# Substitutions in a minibinder against a Vibrio AsnC/Lrp protein

The target was a Vibrio transcription regulator containing an AsnC/Lrp ligand-binding domain, possibly shown here only in part: MEKGGYINGYHAELNAEKLGLDVQVFIHIRLDQTSFSIFEKFAKAVELMPEIEECYSLSGDFDTMIKVRVKSMKAYQEFMSSKLGTLPGVIQTRSEVVIEEHKVGRGVNPDLLGTL

The starting design was a 63-residue minibinder: SEELIALLNRLINEDLSDEQVDDIEERANEFAEETDENGSFEEAILIIFIYDFIFMRRLKRRQ

This is the structural model for those sequences.
Amino acid sequence: MEKGGYINGYHAELNAEKLGLDVQVFIHIRLDQTSFSIFEKFAKAVELMPEIEECYSLSGDFDTMIKVRVKSMKAYQEFMSSKLGTLPGVIQTRSEVVIEEHKVGRGVNPDLLGTL
Amino acid sequence: SEELIALLNRLINEDLSDEQVDDIEERANEFAEETDENGSFEEAILIIFIYDFIFMRRLKRRQ
């Protein structure tokens, strides 16, 4: 005999098409440039964190940017409180929440290569 | 919400104790649970701003 929890669970999966909150945040990071090898240490620590989807070195005021992706606001809080502060050399951050994705790419469009 | 805006304003404008910041974080966590269930995108943005300010304050105190 099927319990109500299983039925509700399967119905919730169908509704999850509407409710899959996907928290994406770009975090710009200033690193302590007086620390020897800080960029290497930072990059190695980033590799260990599955919440960090992308990491870039940037020109300009901030040294790096990470893209964080988690499934919920609760997961984001847990990342902020327990993981972000363990990245070495961080002296300043600025976060920007992704409101909407207009265009996302996964590599060079082969059509562009064909027109060359 | 008005309460989230008030919490953020306190973080920005007041010289809060560590205990007061912890209380704000706990309240923000309650809003985050509601937002994960049925909250608006605007509330999610405010909550993330609150978390960002708390992180920056704690980072500066560690330095």
């Amino acid at each position: 005999m099927e319990k109500g929890g299983y039925i509700n669970g399967y119905h919730a999966e169908l509704n999850a098409e509407k409710l899959g909150l996907d928290v994406q945040v770009f975090i710009h990071i200033r690193l302590d440039q007086t620390s020897f090898s800080i960029f290497e240490k930072f990059a190695k620590a980033v590799e260990l964190m599955p919440e960090i989807e992308e990491c870039y070195s940037l020109s300009g005021d901030f040294d790096t940017m990470i893209k964080v992706r988690v499934k919920s606001m609760k997961a984001y809080q847990e990342f902020m409180s327990s993981k972000l502060g363990t990245l070495p050399g961080v002296i300043q951050t600025r976060s920007e929440v992704v409101i909407e994705e207009h265009k996302v790419g996964r590599g060079v469009n082969p059509d562009l290569l064909g027109t060359l | 919400s008005e309460e989230l805006i008030a919490l953020l304003n306190r973080l920005i404008n007041e010289d809060l104790s560590d205990e007061q910041v912890d209380d704000i974080e706990e309240r923000a966590n309650e809003f985050a649970e509601e937002t994960d269930e049925n909250g608006s995108f605007e509330e999610a943005i405010l909550i993330i701003f609150i978390y960002d300010f708390i992180f920056m304050r704690r980072l500066k105190r560690r330095q």

The site combined a helical stretch of the target, from M73 to G85, with a strand running from I91 to V97 and the loop leading on to I99. The binder laid its third helix across this largely nonpolar surface, while its second helix met the target around S72, M73, K74 and Q77.

All structures and binding effects described here were computed, and none were measured. Each candidate was made from the best design up to that point, the working design, and compared with it.

## 1. D36N

With D36N introduced, predicted affinity fell. On the binder's second helix, D36 had rested against target S72 and M73 and hydrogen-bonded to the backbone of M73 and K74. Asparagine kept only the S72 contact. Backbone NH groups exposed at the start of a helix suit a carboxylate, and a neutral amide was probably a poor replacement. The aspartate stayed.

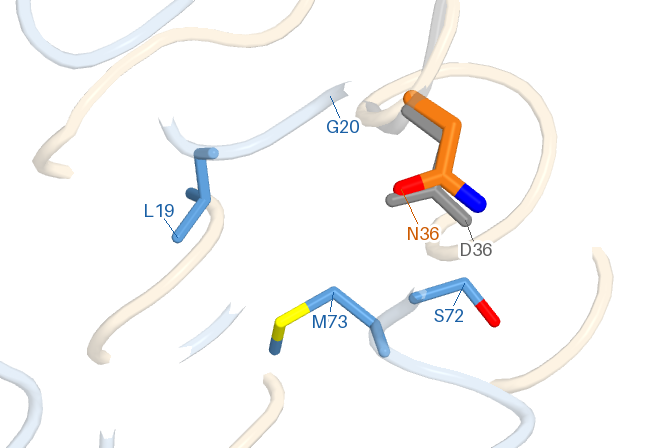
D36N near target S72 and M73, with the old side chain in gray, the new one in orange and target residues in blue. Throughout, dashed lines are the polar contacts of just the one model drawn; the text counts only contacts that most of the models share.

## 2. Y51T

As a result of Y51T, modelled affinity was neither gained nor lost. The third-helix tyrosine had leaned on target Y76 and Q77. Threonine kept both, reached M80 and hydrogen-bonded to Q77, while binder E33 formed a salt bridge with target K74. These additions may have offset the missing ring, but the working design remained unchanged.

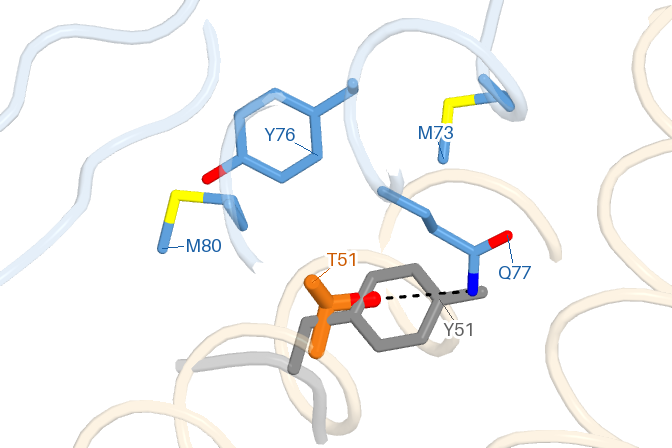
Y51T beside target Y76, Q77 and M80.

## 3. Q63E

The predicted interaction was essentially unaffected by Q63E. The binder's terminal glutamine had touched target I91, whereas glutamate found no lasting partner and the pose shifted. That peripheral contact apparently contributed little. The substitution was not kept.

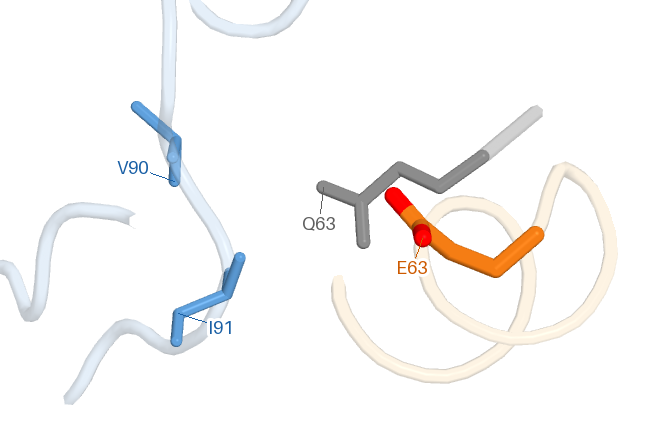
Q63E with target V90 and I91.

## 4. I48V

With I48V, computed affinity rose. In the middle of the third helix, isoleucine had contacted target M73, Y76 and V97. Valine exchanged M73 for V25, while binder A32 and T35 closed onto M73 and binder I45 reached target V97. Removing a methylene may have let the surrounding residues settle more snugly. This candidate became the working design.

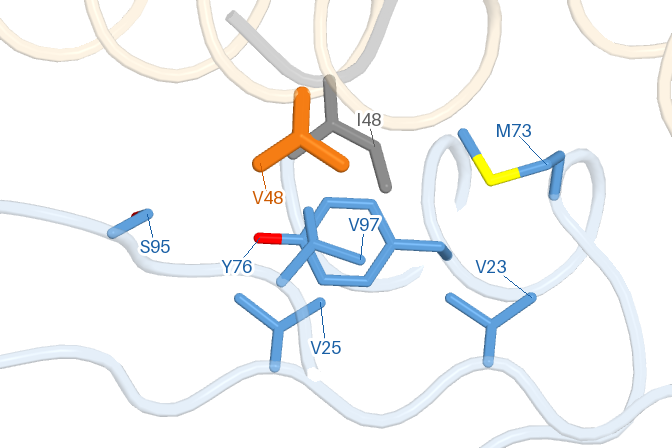
I48V among target V25, M73, Y76 and V97.

## 5. A44E/D52Q

As a result of A44E/D52Q, predicted affinity barely moved. Both positions lay on the third helix. Alanine had touched only target M73; glutamate also reached V23 and V97 and formed a salt bridge with K18. At binder position 52, glutamine gave up aspartate's hydrogen bond to target T93, kept the one to S95, and added the S95 backbone and packing against R94. The cost of partly burying E44 might have cancelled the gains, but the two effects could not be separated. Neither substitution was retained.

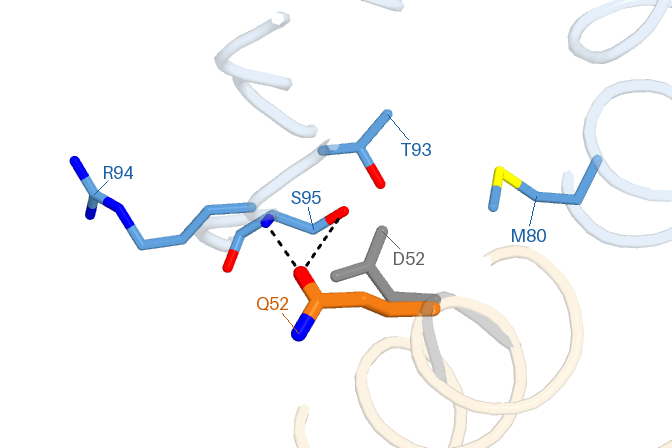
D52Q beside target T93, R94 and S95.

## 6. T35L

The modelled interaction suffered with T35L. Threonine and leucine both reached target M73 from the second helix, but with leucine present, binder A44 lost M73, binder Y51 lost target M80, and binder D52 lost its bond to target T93. The bulkier side chain may have nudged the third helix out of place, so threonine stayed.

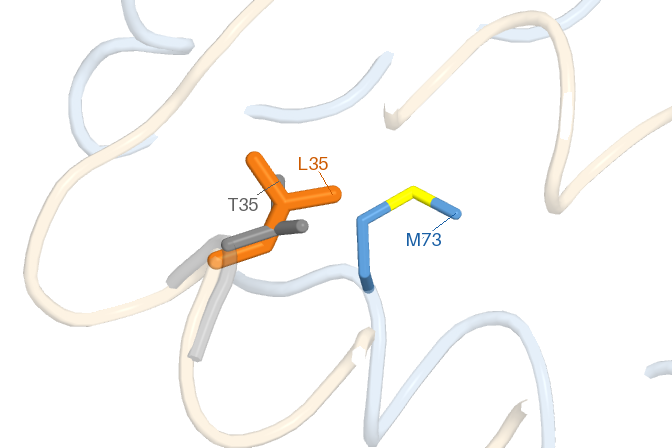
T35L against target M73.

## 7. V48F

With V48F introduced, predicted affinity dropped. Phenylalanine kept valine's partners, target V25, Y76 and V97, and extended to M73, S95 and E96. However, the pose shifted, breaking the bond from binder D36 to the target K74 backbone and pulling binder N29 and I45 off the target. New hydrogen bonds elsewhere did not compensate. The ring was probably too large for this hollow, and V48 remained.

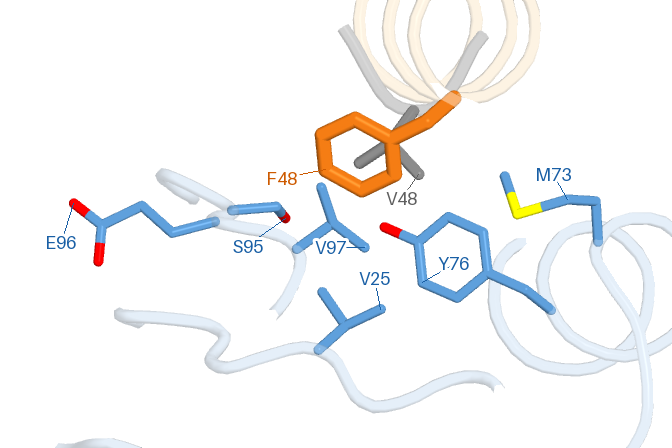
V48F among target V25, M73, Y76, S95 and V97.

## 8. G39P

As a result of G39P, much of the predicted affinity was lost. Neither residue made steady contact with the target from the loop between the second and third helices. Binder F55 lost target V90, which hardly explained so large a drop. Glycine can adopt backbone angles forbidden to proline, so the turn positioning the two helices may have been strained. Glycine was kept.

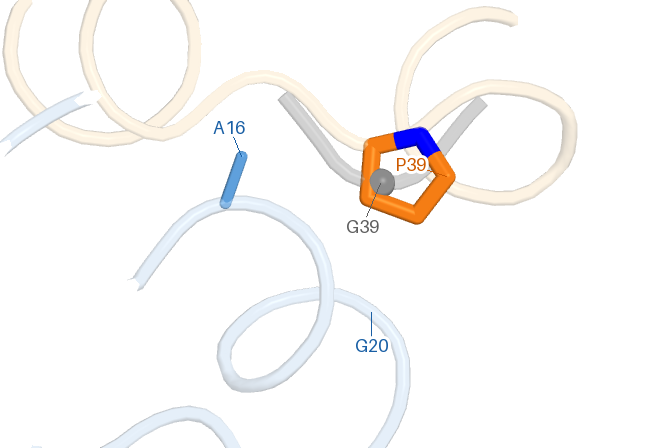
G39P with target A16 and G20.

## 9. N29H/I45V

The computed interaction weakened with N29H/I45V. On the second helix, histidine preserved asparagine's contact with target Q77 and added a hydrogen bond to it. On the third, valine held target V97 but no longer reached I99 as isoleucine had. Either substitution could have been responsible, and the pair was dropped.

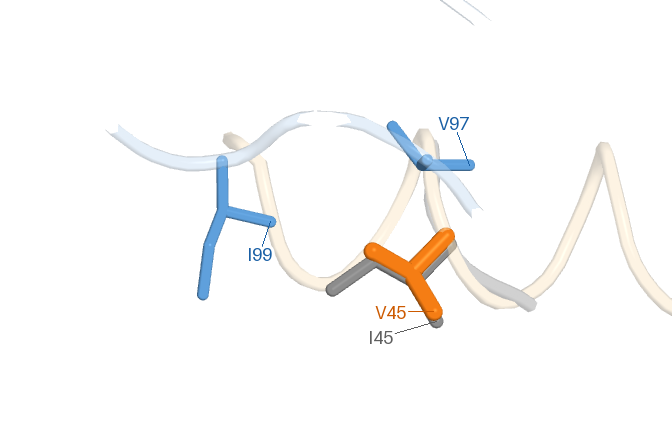
I45V near target V97 and I99.

## 10. D52E

With D52E, modelled affinity increased. Aspartate had hydrogen-bonded to target T93 and S95. Glutamate let go of T93, lay against R94, and bonded to both the side chain and backbone of S95. Its extra length probably gave better access to the edge of the strand. Glutamine had made the same contacts in candidate 5 without a net gain, so either the negative charge near R94 mattered or A44E had masked a benefit. E52 entered the working design.

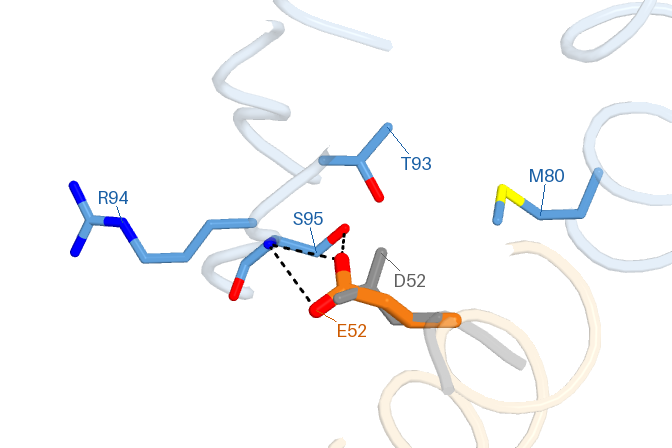
D52E beside target T93, R94 and S95.

## 11. F41D

As a result of F41D, predicted affinity declined. At the start of the third helix, aspartate still touched target I99, but it put a charge where phenylalanine had offered a nonpolar face, probably a poor match for isoleucine. Binder T35 and Y51 also lost target M73 and M80, respectively. The candidate was set aside.

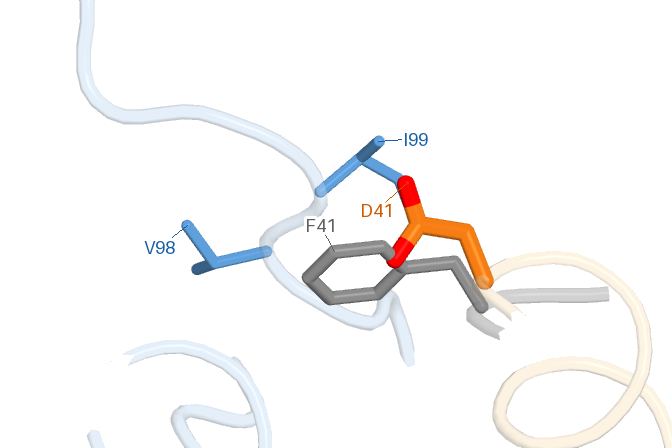
F41D near target V98 and I99.

## 12. F41M/I45V

The predicted interaction benefited from F41M/I45V. Methionine took over phenylalanine's contact with target I99, while valine kept V97 and relinquished I99. The contacts alone did not explain the gain, although a flexible nonpolar chain beside a smaller neighbor may have fitted better. I45V had also appeared in the unfavorable candidate 9 and was never tested alone, so the credit belonged to the pair. Both were carried forward.

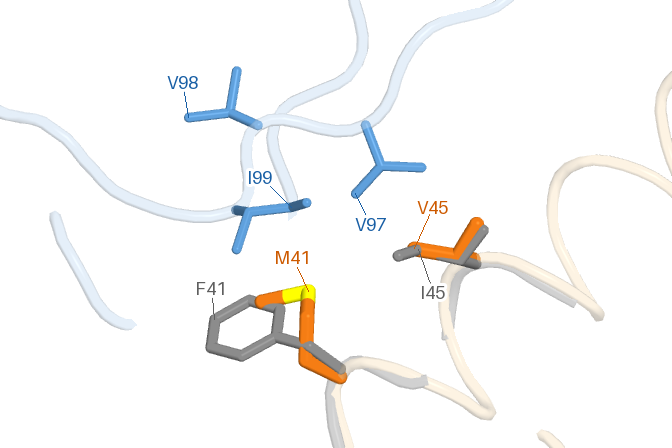
F41M/I45V with target V97, V98 and I99.

## 13. V48I

With V48I introduced, computed affinity held about steady. Isoleucine kept target V25, Y76 and V97 and regained M73, while binder Y51 lost target Y76. Valine's advantage in candidate 4 therefore seemed to depend on its surroundings, which had since changed at binder positions 41, 45 and 52. V48 stayed in the working design.

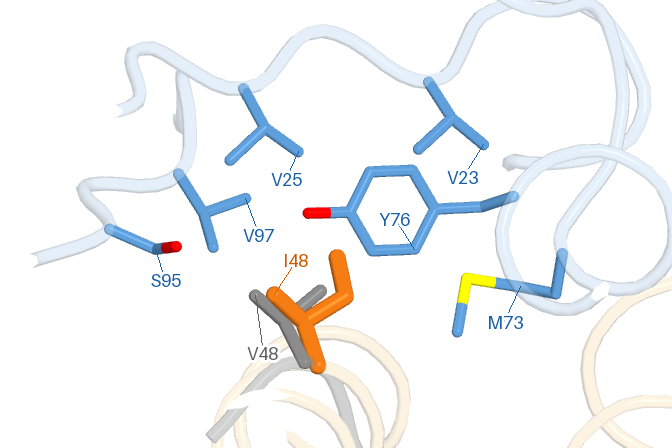
V48I among target V25, M73, Y76 and V97.

## 14. V45K

As a result of V45K, modelled affinity was reduced. Lysine reached target I99 as well as valine's partner V97, but formed no salt bridge, and binder T35 lost target M73. A charged side chain probably suited this nonpolar patch poorly, despite its longer reach. Valine was retained.

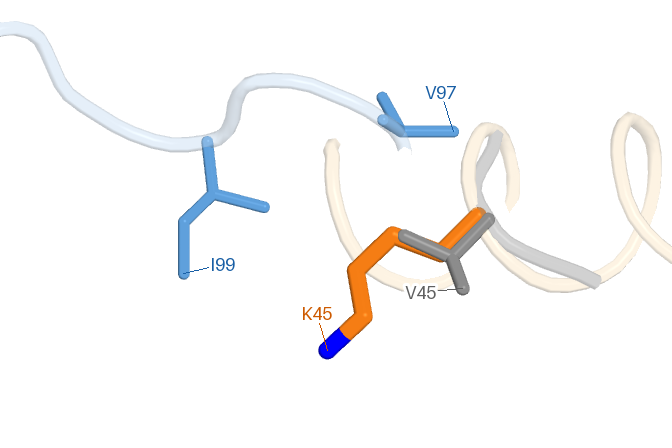
V45K against target V97 and I99.

## 15. E52S/F55W

The predicted interaction suffered badly with E52S/F55W. Serine kept a hydrogen bond to target S95 but lost glutamate's backbone bond and its packing on R94 and S95. One helical turn along, tryptophan occupied phenylalanine's pocket of target M80, L84, G85, V90 and T93, adding a bond to the M80 backbone. Binder A44, Y51 and L59 all lost contacts. A weaker hold on the strand, an oversized ring, or both could have been responsible. Neither substitution was kept.

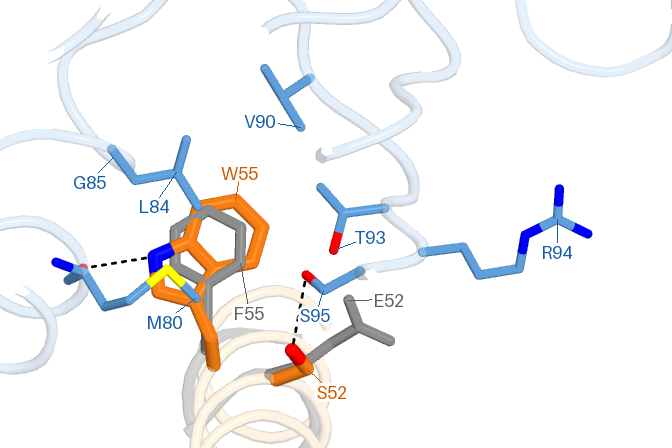
E52S/F55W with target M80, L84, G85, V90, T93 and S95.

## 16. L59M/R62K

With L59M/R62K, predicted affinity stayed about level. Near the end of the third helix, methionine covered target V90 and I91 just as leucine had. Arginine had by now only grazed target G85, and lysine made no steady contact, so little seemed to be at stake. Binder E52 picked up a bond to target T93, but the working design stood.

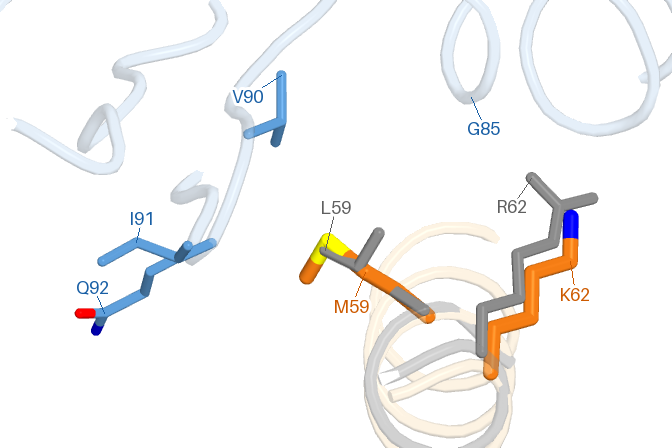
L59M/R62K near target G85, V90 and I91.

## 17. D36Y

As a result of D36Y, computed affinity was sharply reduced. Tyrosine lay against target G20, abandoning S72 and the backbone bonds to M73 and K74. Binder T35 and A44 also came away from target M73. As with asparagine, the missing carboxylate was the likely cause, here perhaps compounded by bulk. D36 was retained.

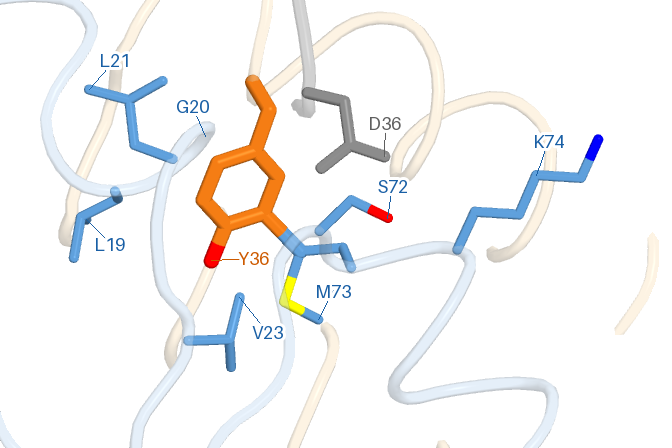
D36Y with target G20, S72, M73 and K74.

## The final design

The best design was candidate 12, carrying F41M/I45V/I48V/D52E. It had a confidently modelled interface and was predicted to bind far better than the starting design.

Final sequence: SEELIALLNRLINEDLSDEQVDDIEERANEFAEETDENGSMEEAVLIVFIYEFIFMRRLKRRQ

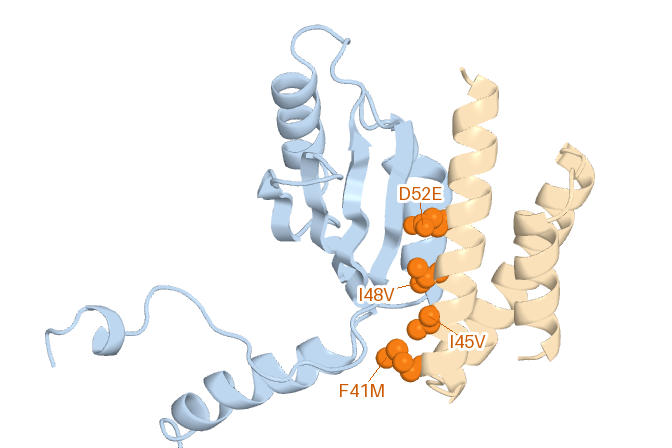
The final complex, with the target in pale blue, the binder in pale orange and the substituted side chains as orange spheres.

## What this target wants from a binder

The predictions favored a nonpolar helical face of modest bulk, secured by well-placed carboxylates. Aspartate was preferred at binder position 36, where it met the backbone of target M73 and K74, and glutamate at 52, where it met target R94 and S95. The nonpolar face used methionine at 41 against target I99, together with valine at 45 against V97, and valine or isoleucine at 48 against V25, Y76 and V97.

Binder A32, T35, A44 and I47 surrounded target M73, while binder F55 filled the pocket around target M80 and L84, although its role was never tested alone. Position 51 tolerated threonine, and the binder's C-terminal end accepted conservative changes at 59, 62 and 63.

The predictions argued against replacing D36, putting proline in place of G39, introducing aspartate at 41 or lysine at 45, and crowding the interface with leucine at 35 or phenylalanine at 48. The E52S/F55W pair was also strongly disfavored. Larger side chains often touched more of the target while their neighbors lost hold, so the fit of the whole face appeared to matter more than the reach of any one residue.